# Shaping a nanobody against an AsnC family regulator

The nanobody in this study covers a surface where a helix lies beside a β-strand, offering side chains to pack against and exposed backbone to pair with. The surface belongs to an AsnC family transcriptional regulator from Bacteroidota, and the sequence shown may be a single domain. Every structure and every effect on binding described here comes from computation, not experiment.

Target: MKLDQTDIKLLELLQEDATLNNKELSLHLHLSVAATHERVKKLKTNGYIIKTVALLDRYKIGLGLISFSQVFLKAHTFDVLQEFEKEVILLPEVMECYQIAGSYDFMLRIVTKDMDSYNIFLRHKLSLLPHVNTVHTYFALSEVKSVTAYPLE

Starting nanobody: ELQLVESGGGLVQAGGSLTVSCAASGRTIDDFDAGWSRQAPGKERELVAGITTDGSTYYADTVKGRFTISRDNAKNTLYLQMNSLKPEDTAMYYCAADEFLNAFITRFYWGQGTQVTVSG

Structure prediction before any mutation:
């Protein structure tokens, strides 16, 4: 798959504002509307653009607490890791889960309403995940930067 | 370190009663938030009942009024008394304990489980 410079500019524009229509995009790219349409279609069908979503203000929807949990499992065999992974993806409070090459096994980014909601989540859901030995949790004091746009060449 | 061993599972008729036990060793169970969870075949594990270090209890809605959790500190044992059993209560029952080492670090302990089968 090869992206030309026009494709890169198109992706940069769409990462900033995905509501731009083909006419608006064509003006930025100095292309016809038809040529712009075909390029967007190609980028979608080739899987460069996977989906379009709205970004919400988490404070306005009542999700005021971000926490990061380091998960230490009892063992590190393939079966143990796989069983944990199958269950953790089912938890809507878990926004991201990364397997870590380091001193702990997984990093979770968790969003809850507040500390009381986090404690309920810990007791009722996190504690039920298979093979968990220890969880070290860090609470975010502020969200200094959170962006979705990748730097493109 | 804390070891948990469940016992008392078995086959029981619908409407019957059964007590499952969790023997703790190595540490004193009353230093932990402790509880019971269950997992039926093909289902996710669910919390059944718990008891905190200060003695407060909680129950899942599906078992409230039928199940009672208790702790005997002299025997270092956690109990789950199950009354009015239904076939839906059939599951592997796991004893669990949570250790809050500080506000940021939690350690989890689990037993290996005891099978409860409710016929009828």
């Amino acid at each position: 798959m090869k992206l030309d410079q026009t494709d890169i500019k198109l992706l940069e524009l769409l990462q900033e504002d995905a509501t731009l229509n083909n006419k608006e995009l064509s003006l930025h790219l100095h292309l016809s509307v038809a040529a712009t349409h075909e390029r967007v279609k190609k980028l979608k069908t080739n899987g460069y653009i996977i989906k379009t979503v709205a970004l919400l203000d988490r404070y306005k929807i009542g999700l005021g607490l971000i926490s990061f949990s380091q998960v230490f499992l009892k063992a590190h065999t393939f079966d143990v890791l796989q069983e944990f992974e199958k269950e953790v993806i089912l938890l809507p409070e878990v926004m991201e889960c990364y397997q870590i090459a380091g001193s702990y096994d997984f990093m979770l980014r968790i969003v809850t309403k507040d500390m009381d909601s986090y404690n309920i989540f810990l007791r009722h859901k996190l504690s039920l995940l298979p093979h968990v030995n220890t969880v070290h949790t860090y609470f975010a004091l502020s969200e200094v930067k959170s962006v979705t746009a990748y730097p493109l060449e | 370190e804390l070891q948990l061993v469940e016992s008392g599972g078995g086959l029981v008729q619908a409407g019957g009663s059964l007590t499952v036990s969790c023997a703790a060793s190595g540490r004193t169970i009353d230093d932990f938030d402790a509880g019971w969870s269950r997992q039926a075949p093909g289902k996710e594990r669910e919390l059944v009942a718990g008891i905190t270090t200060d003695g407060s209890t909680y129950y899942a809605d599906t078992v409230k009024g039928r199940f009672t959790i208790s702790r005997d500190n002299a025997k270092n044992t956690l109990y789950l008394q199950m009354n009015s059993l239904k076939p839906e209560d059939t599951a592997m029952y796991y004893c669990a304990a949570d250790e809050f080492l500080n506000a940021f670090i939690t350690r989890f302990y689990w037993g290996q489980g005891t099978q409860v089968t409710v016929s009828g």

Residues are numbered sequentially along each chain, not by an antibody scheme. Initially, Phe104, Thr106 and Phe108 in the binder's third complementarity-determining region (CDR3) form backbone hydrogen bonds with target strand residues Thr137, Val135 and Asn133, respectively. Binder framework residues Leu47 and Trp110 rest on the target's helical His124 and Leu128. Each mutant is built from the running best and compared with it.

## Tyr58Glu

Binder Tyr58, in CDR2, only grazes target Arg123 and His124. With glutamate in its place, the predicted effect is neutral, and the starting design remains the running best. Glu58 gains a hydrogen bond to His124, which may only repay the cost of stripping water from a charged group.

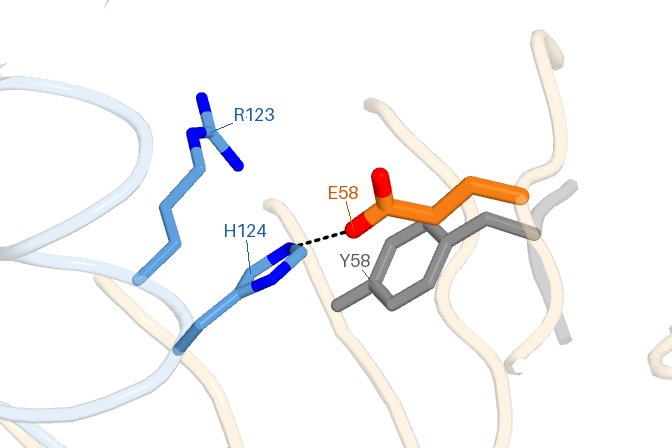
Tyr58Glu beside target Arg123 and His124, with the old side chain gray, the new one orange and target residues blue. The close-ups each come from a single predicted structure, whose polar contacts are dashed; some don't hold up in repeat predictions, and the text doesn't count them.

## Phe108Met

The ring of binder Phe108 lies against target Leu122, Ser127, Val132 and Val135. Methionine is predicted to destabilize the complex greatly and is not kept. No reliable binding arrangement emerges, perhaps because this version of the interface depends on a rigid ring between helix and strand.

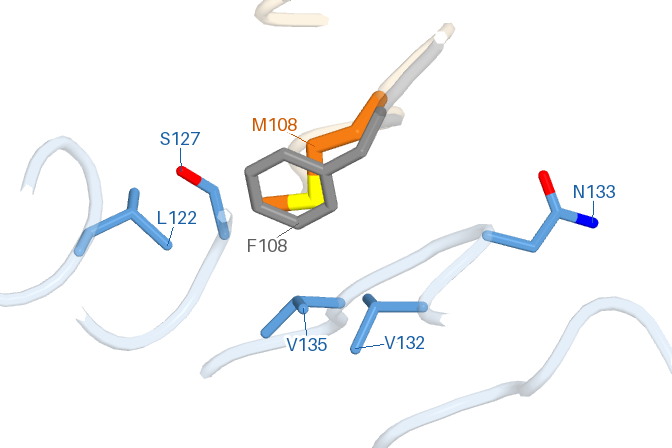
Phe108Met among target Leu122, Ser127, Val132, Asn133 and Val135.

## Thr28Pro + Thr106Val + Arg107Lys

Binder Thr28, in CDR1, has no lasting target contact. Thr106 touches target Leu122 and pairs with Val135, while Arg107 brushes target Asn133 and Thr134. The predicted effect is positive, and this mutant becomes the running best.

Val106 retains the backbone bond, Lys107 settles against Asn133, and Pro28 still has no steady partner. Valine's preference for strand conformations may help, but no replacement can be credited individually.

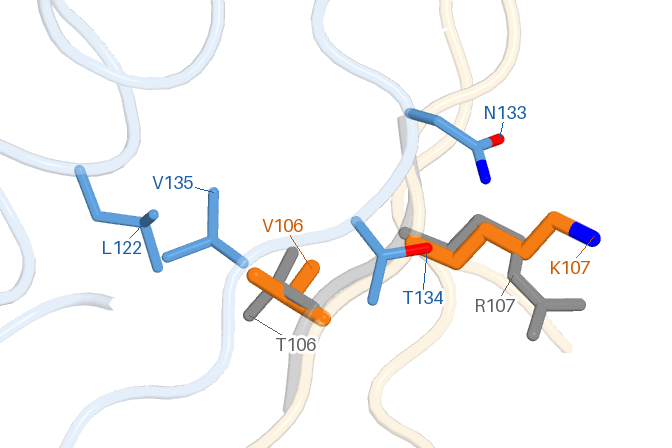
Thr106Val and Arg107Lys with target Leu122, Asn133, Thr134 and Val135.

## Asp33Asn + Lys107Ile + Phe108Ile

Binder Asp33, in CDR1, skims target Arg123. Lys107 meets target Asn133, and Phe108 covers target Ser127, Val132 and Val135. The replacements have a strongly negative predicted effect and are dropped. The binder cannot be placed with confidence. Branched isoleucine may fit poorly where the flat ring lay, although the other changes could also contribute.

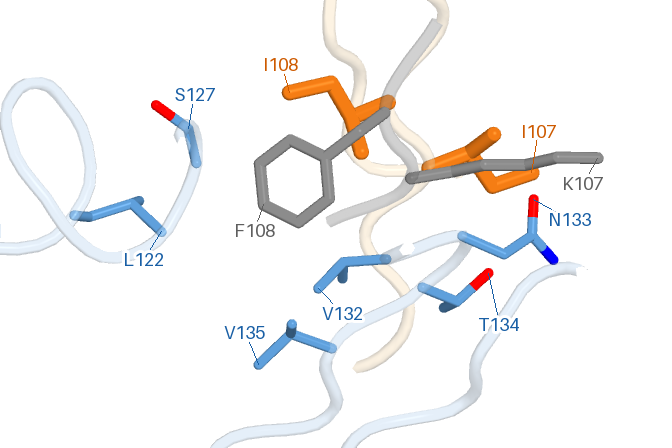
Phe108Ile and Lys107Ile, laid onto the earlier design's pose, near target Ser127, Val132, Asn133 and Val135.

## Tyr58His + Lys107Arg + Phe108Trp

In the running best, binder Tyr58 leans on target Arg123, Lys107 on target Asn133, and Phe108 on the patch around target Val132. This combination is predicted to destabilize the complex severely, so the running best stands. There is no dependable structure to inspect. Arg107 is tolerated in the starting design, which casts suspicion on tryptophan's bulk or on His58.

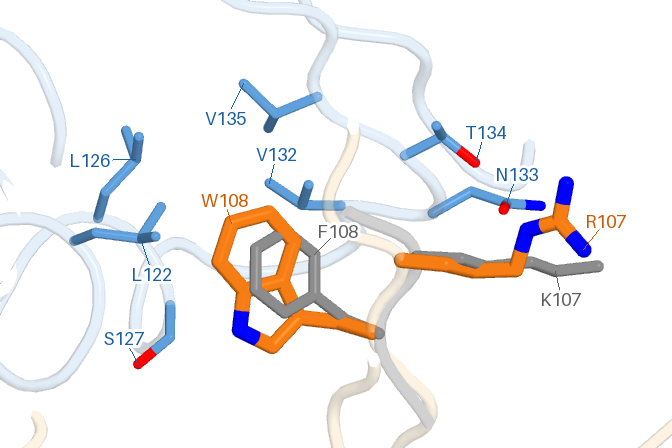
Phe108Trp and Lys107Arg with target residues including Leu122, Ser127, Val132 and Asn133.

## Phe100Ser

Binder Phe100, in CDR3, rests against target Leu122. For serine the predicted effect is negative, and phenylalanine stays. Ser100 makes no persistent contact. Elsewhere, binder Asp33 gains a salt bridge to target Arg123, and binder Tyr58 shifts from Arg123 to His124. These adjustments apparently cannot make up for losing a large aromatic side chain.

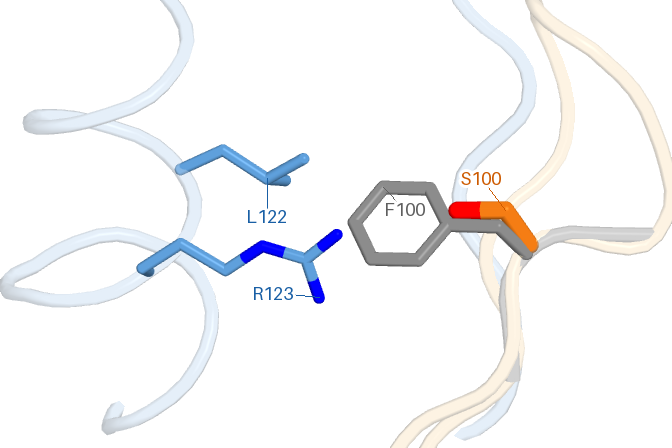
Phe100Ser beside target Leu122 and Arg123.

## Tyr58Glu + Asp98Trp + Phe108Met

Binder Tyr58 contacts target Arg123, Asp98 in CDR3 just reaches target Ser127, and Phe108 lies over target Ser127, Val132 and Val135. Together the replacements are predicted to stabilize the complex, and all are carried forward.

Glu58 forms a salt bridge with Arg123 and a hydrogen bond to target His124. Trp98 lies against Arg123 and hydrogen-bonds to Ser127. Met108 keeps the Ser127 and Val132 contacts and the backbone bond to target Asn133, though binder Lys107 loses its packing there. Binder Asp33 and Leu47 also close in on Arg123, the former adding a salt bridge.

Acidic and aromatic neighbours suit arginine's charge and flat surface, which plausibly explains the gain. In the starting design, Tyr58Glu alone is neutral and Phe108Met alone is very damaging, so Trp98 or the replacements adopted earlier may change what these positions accept.

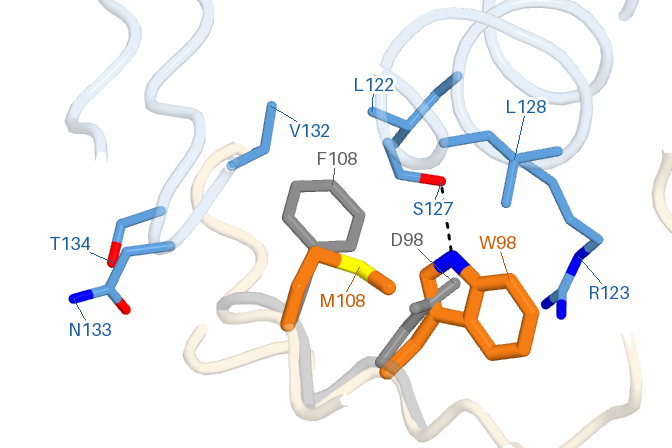
Phe108Met and Asp98Trp with target residues including Arg123, Ser127, Val132 and Asn133.

## Asp33Pro + Phe104Tyr + Ile105Val

Binder Asp33 now presses against target Arg123 and pairs with its charge, while Phe104 and Ile105 touch target Phe139 and His136, respectively. Predicted stability is essentially unchanged, and the running best is retained. Tyr104 and Val105 preserve the strand contacts, as similar side chains often do. Pro33 hardly reaches Arg123, suggesting that this salt bridge is dispensable here or that its loss is offset.

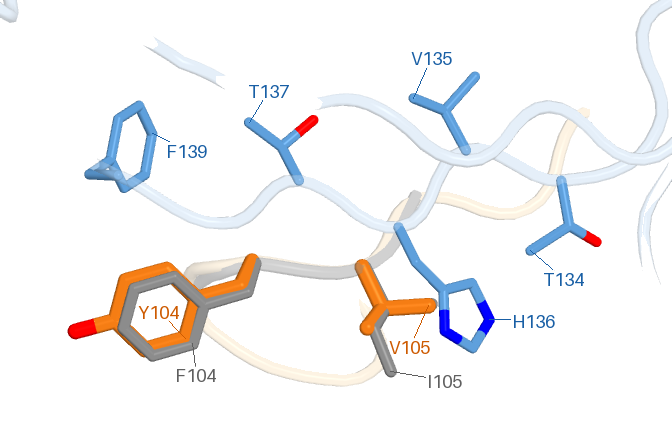
Phe104Tyr and Ile105Val with target residues including His136, Thr137 and Phe139.

## Phe104Thr + Ile105Thr + Met108Ser

Binder Phe104, Ile105 and Met108 supply nonpolar contacts to target Phe139, His136, and the Ser127 and Val132 pair. The predicted effect of replacing them is strongly negative, and the mutant is set aside. No convincing complex is modelled. Small polar side chains probably give too little packing to support the backbone pairing, though their separate contributions are unknown.

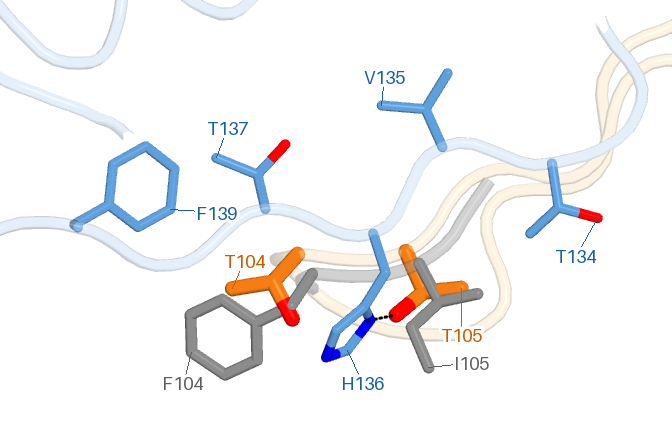
Phe104Thr and Ile105Thr near target His136, Thr137 and Phe139.

## Phe100Tyr

Binder Phe100, in contact with target Leu122, receives a hydroxyl group. The replacement is predicted to stabilize the complex and joins the running best. Tyr100 only brushes Leu122 and Arg123, and binder Val106 loses packing against target Val135, so the contacts do not explain the gain. Alongside the serine result, it suggests that an aromatic ring is useful here even without tight packing on Leu122.

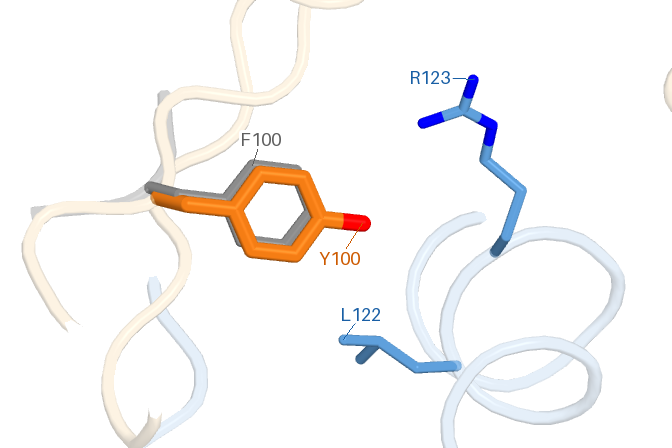
Phe100Tyr beside target Leu122 and Arg123.

## Asp33Glu

Binder Asp33 both touches target Arg123 and forms a salt bridge with it. Lengthening the side chain by a methylene has a large negative predicted effect, so aspartate stays. Glu33 keeps the salt bridge but loses the packing, while binder Met108 gains contact with target Asn133. The longer chain may fit awkwardly, but these modest shifts do not account for so large a penalty.

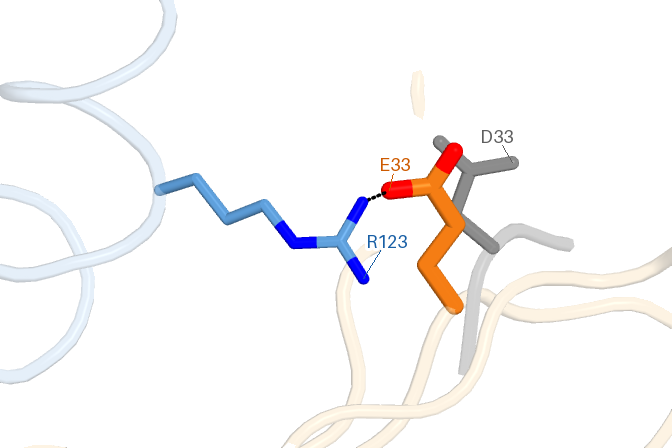
Asp33Glu beside target Arg123.

## Asp33Pro + Tyr100Ile + Met108Asp

Binder Asp33 engages target Arg123, Tyr100 lightly meets target Leu122 and Arg123, and Met108 sits on target Ser127 and Val132. The mutant is predicted to destabilize the complex greatly and is discarded. Its placement on the target is uncertain. Burying aspartate's charge beside Val132 is one plausible cost, and losing the ring at position 100 is another.

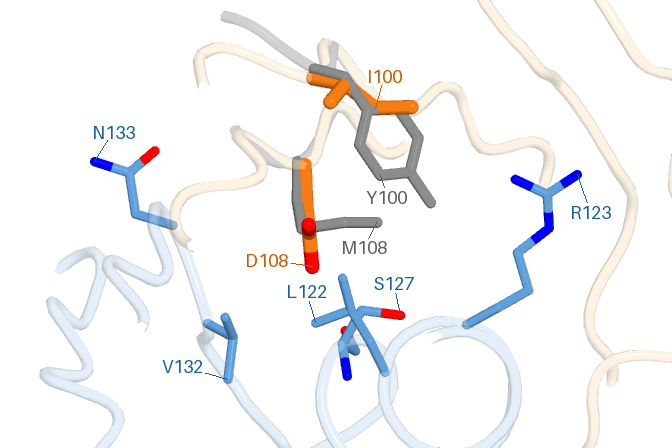
Met108Asp and Tyr100Ile, laid onto the earlier design's pose, near target Leu122, Arg123, Ser127 and Val132.

## Asp33Glu + Trp98Ile + Phe104Ile

Binder Asp33 and Trp98 flank target Arg123, Trp98 also bonds to target Ser127, and Phe104 meets target Phe139. Here the predicted effect is sharply negative, leaving the running best unchanged. No trustworthy arrangement is found. Asp33Glu is already costly alone, so any further penalty from removing the aromatic rings cannot be separated out.

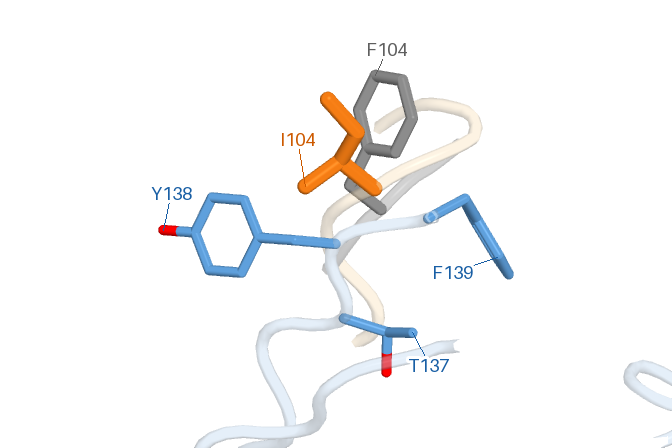
Phe104Ile with target Thr137, Tyr138 and Phe139.

## Glu58Tyr + Trp98Asp + Met108Phe

These replacements restore starting residues. Beforehand, binder Glu58 holds target Arg123 and His124, Trp98 meets Arg123 and Ser127, and Met108 touches Ser127 and Val132. The reversal is predicted to destabilize the complex strongly and is not adopted.

Tyr58 lies against Arg123 and hydrogen-bonds to it, and Phe108 regains target Val135, but Asp98 scarcely reaches Ser127. Binder Asp33 also releases Arg123. The result supports the inference that the acidic and aromatic cluster around this arginine matters as a group.

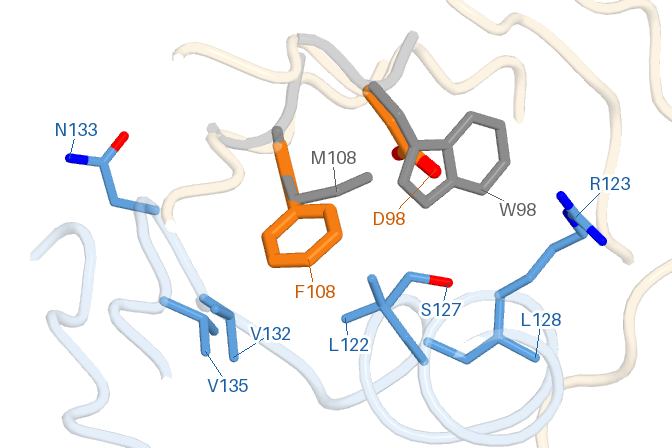
Met108Phe and Trp98Asp with target residues including Arg123, Ser127, Val132 and Val135.

## Ala34Leu

Binder Ala34, in CDR1, has no consistent contact with the target. Leucine leaves predicted stability about the same and is not kept. It too finds no target partner, which probably explains the indifference, although binder Val106 gains packing on target Val135 and binder Asp33 loses its packing on target Arg123.

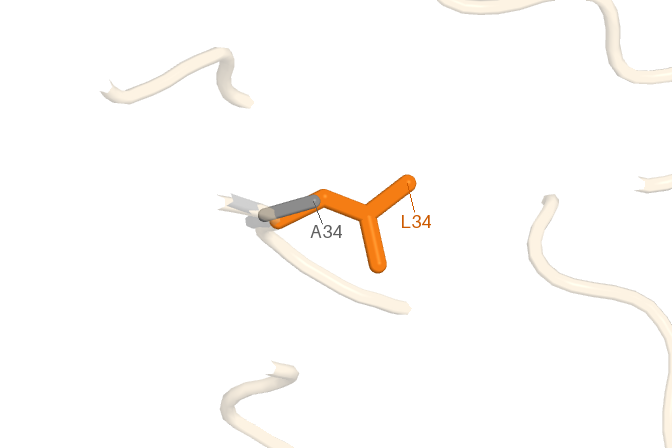
Ala34Leu, with no target residue close enough to be drawn.

## The resulting design

The best design overall carries Thr28Pro + Tyr58Glu + Asp98Trp + Phe100Tyr + Thr106Val + Arg107Lys + Phe108Met. Relative to the start, the predicted effect is strongly positive, though the interface is modelled with only moderate confidence.

Final nanobody: ELQLVESGGGLVQAGGSLTVSCAASGRPIDDFDAGWSRQAPGKERELVAGITTDGSTEYADTVKGRFTISRDNAKNTLYLQMNSLKPEDTAMYYCAAWEYLNAFIVKMYWGQGTQVTVSG

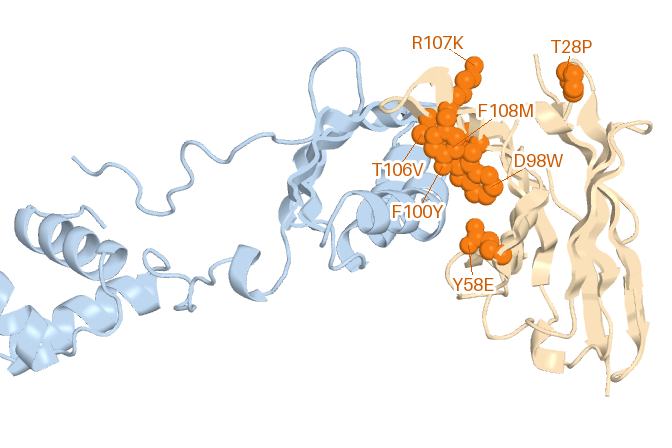
The whole final complex, with the target pale blue, the binder pale orange and side chains that differ from the start as orange spheres.

## What this target wants from a binder

Along the target strand, the predictions favor backbone pairing through binder positions 104, 106 and 108, supported by largely nonpolar side chains: phenylalanine or tyrosine at 104, isoleucine or valine at 105, and valine at 106 in the best design. Position 108 accepts phenylalanine in the earlier designs, but methionine is favored only alongside other replacements.

On the helix, they favor surrounding target Arg123 with binder Asp33, Leu47, Glu58 and Trp98, with Glu58 also bonding to target His124 and Trp98 to target Ser127. Binder position 100 prefers an aromatic ring, tyrosine above phenylalanine.

The predictions argue against glutamate at 33, serine at 100, and small polar residues across 104, 105 and 108 together. Isoleucine, tryptophan and aspartate at 108 also warrant caution, although each appears only in combination with other changes.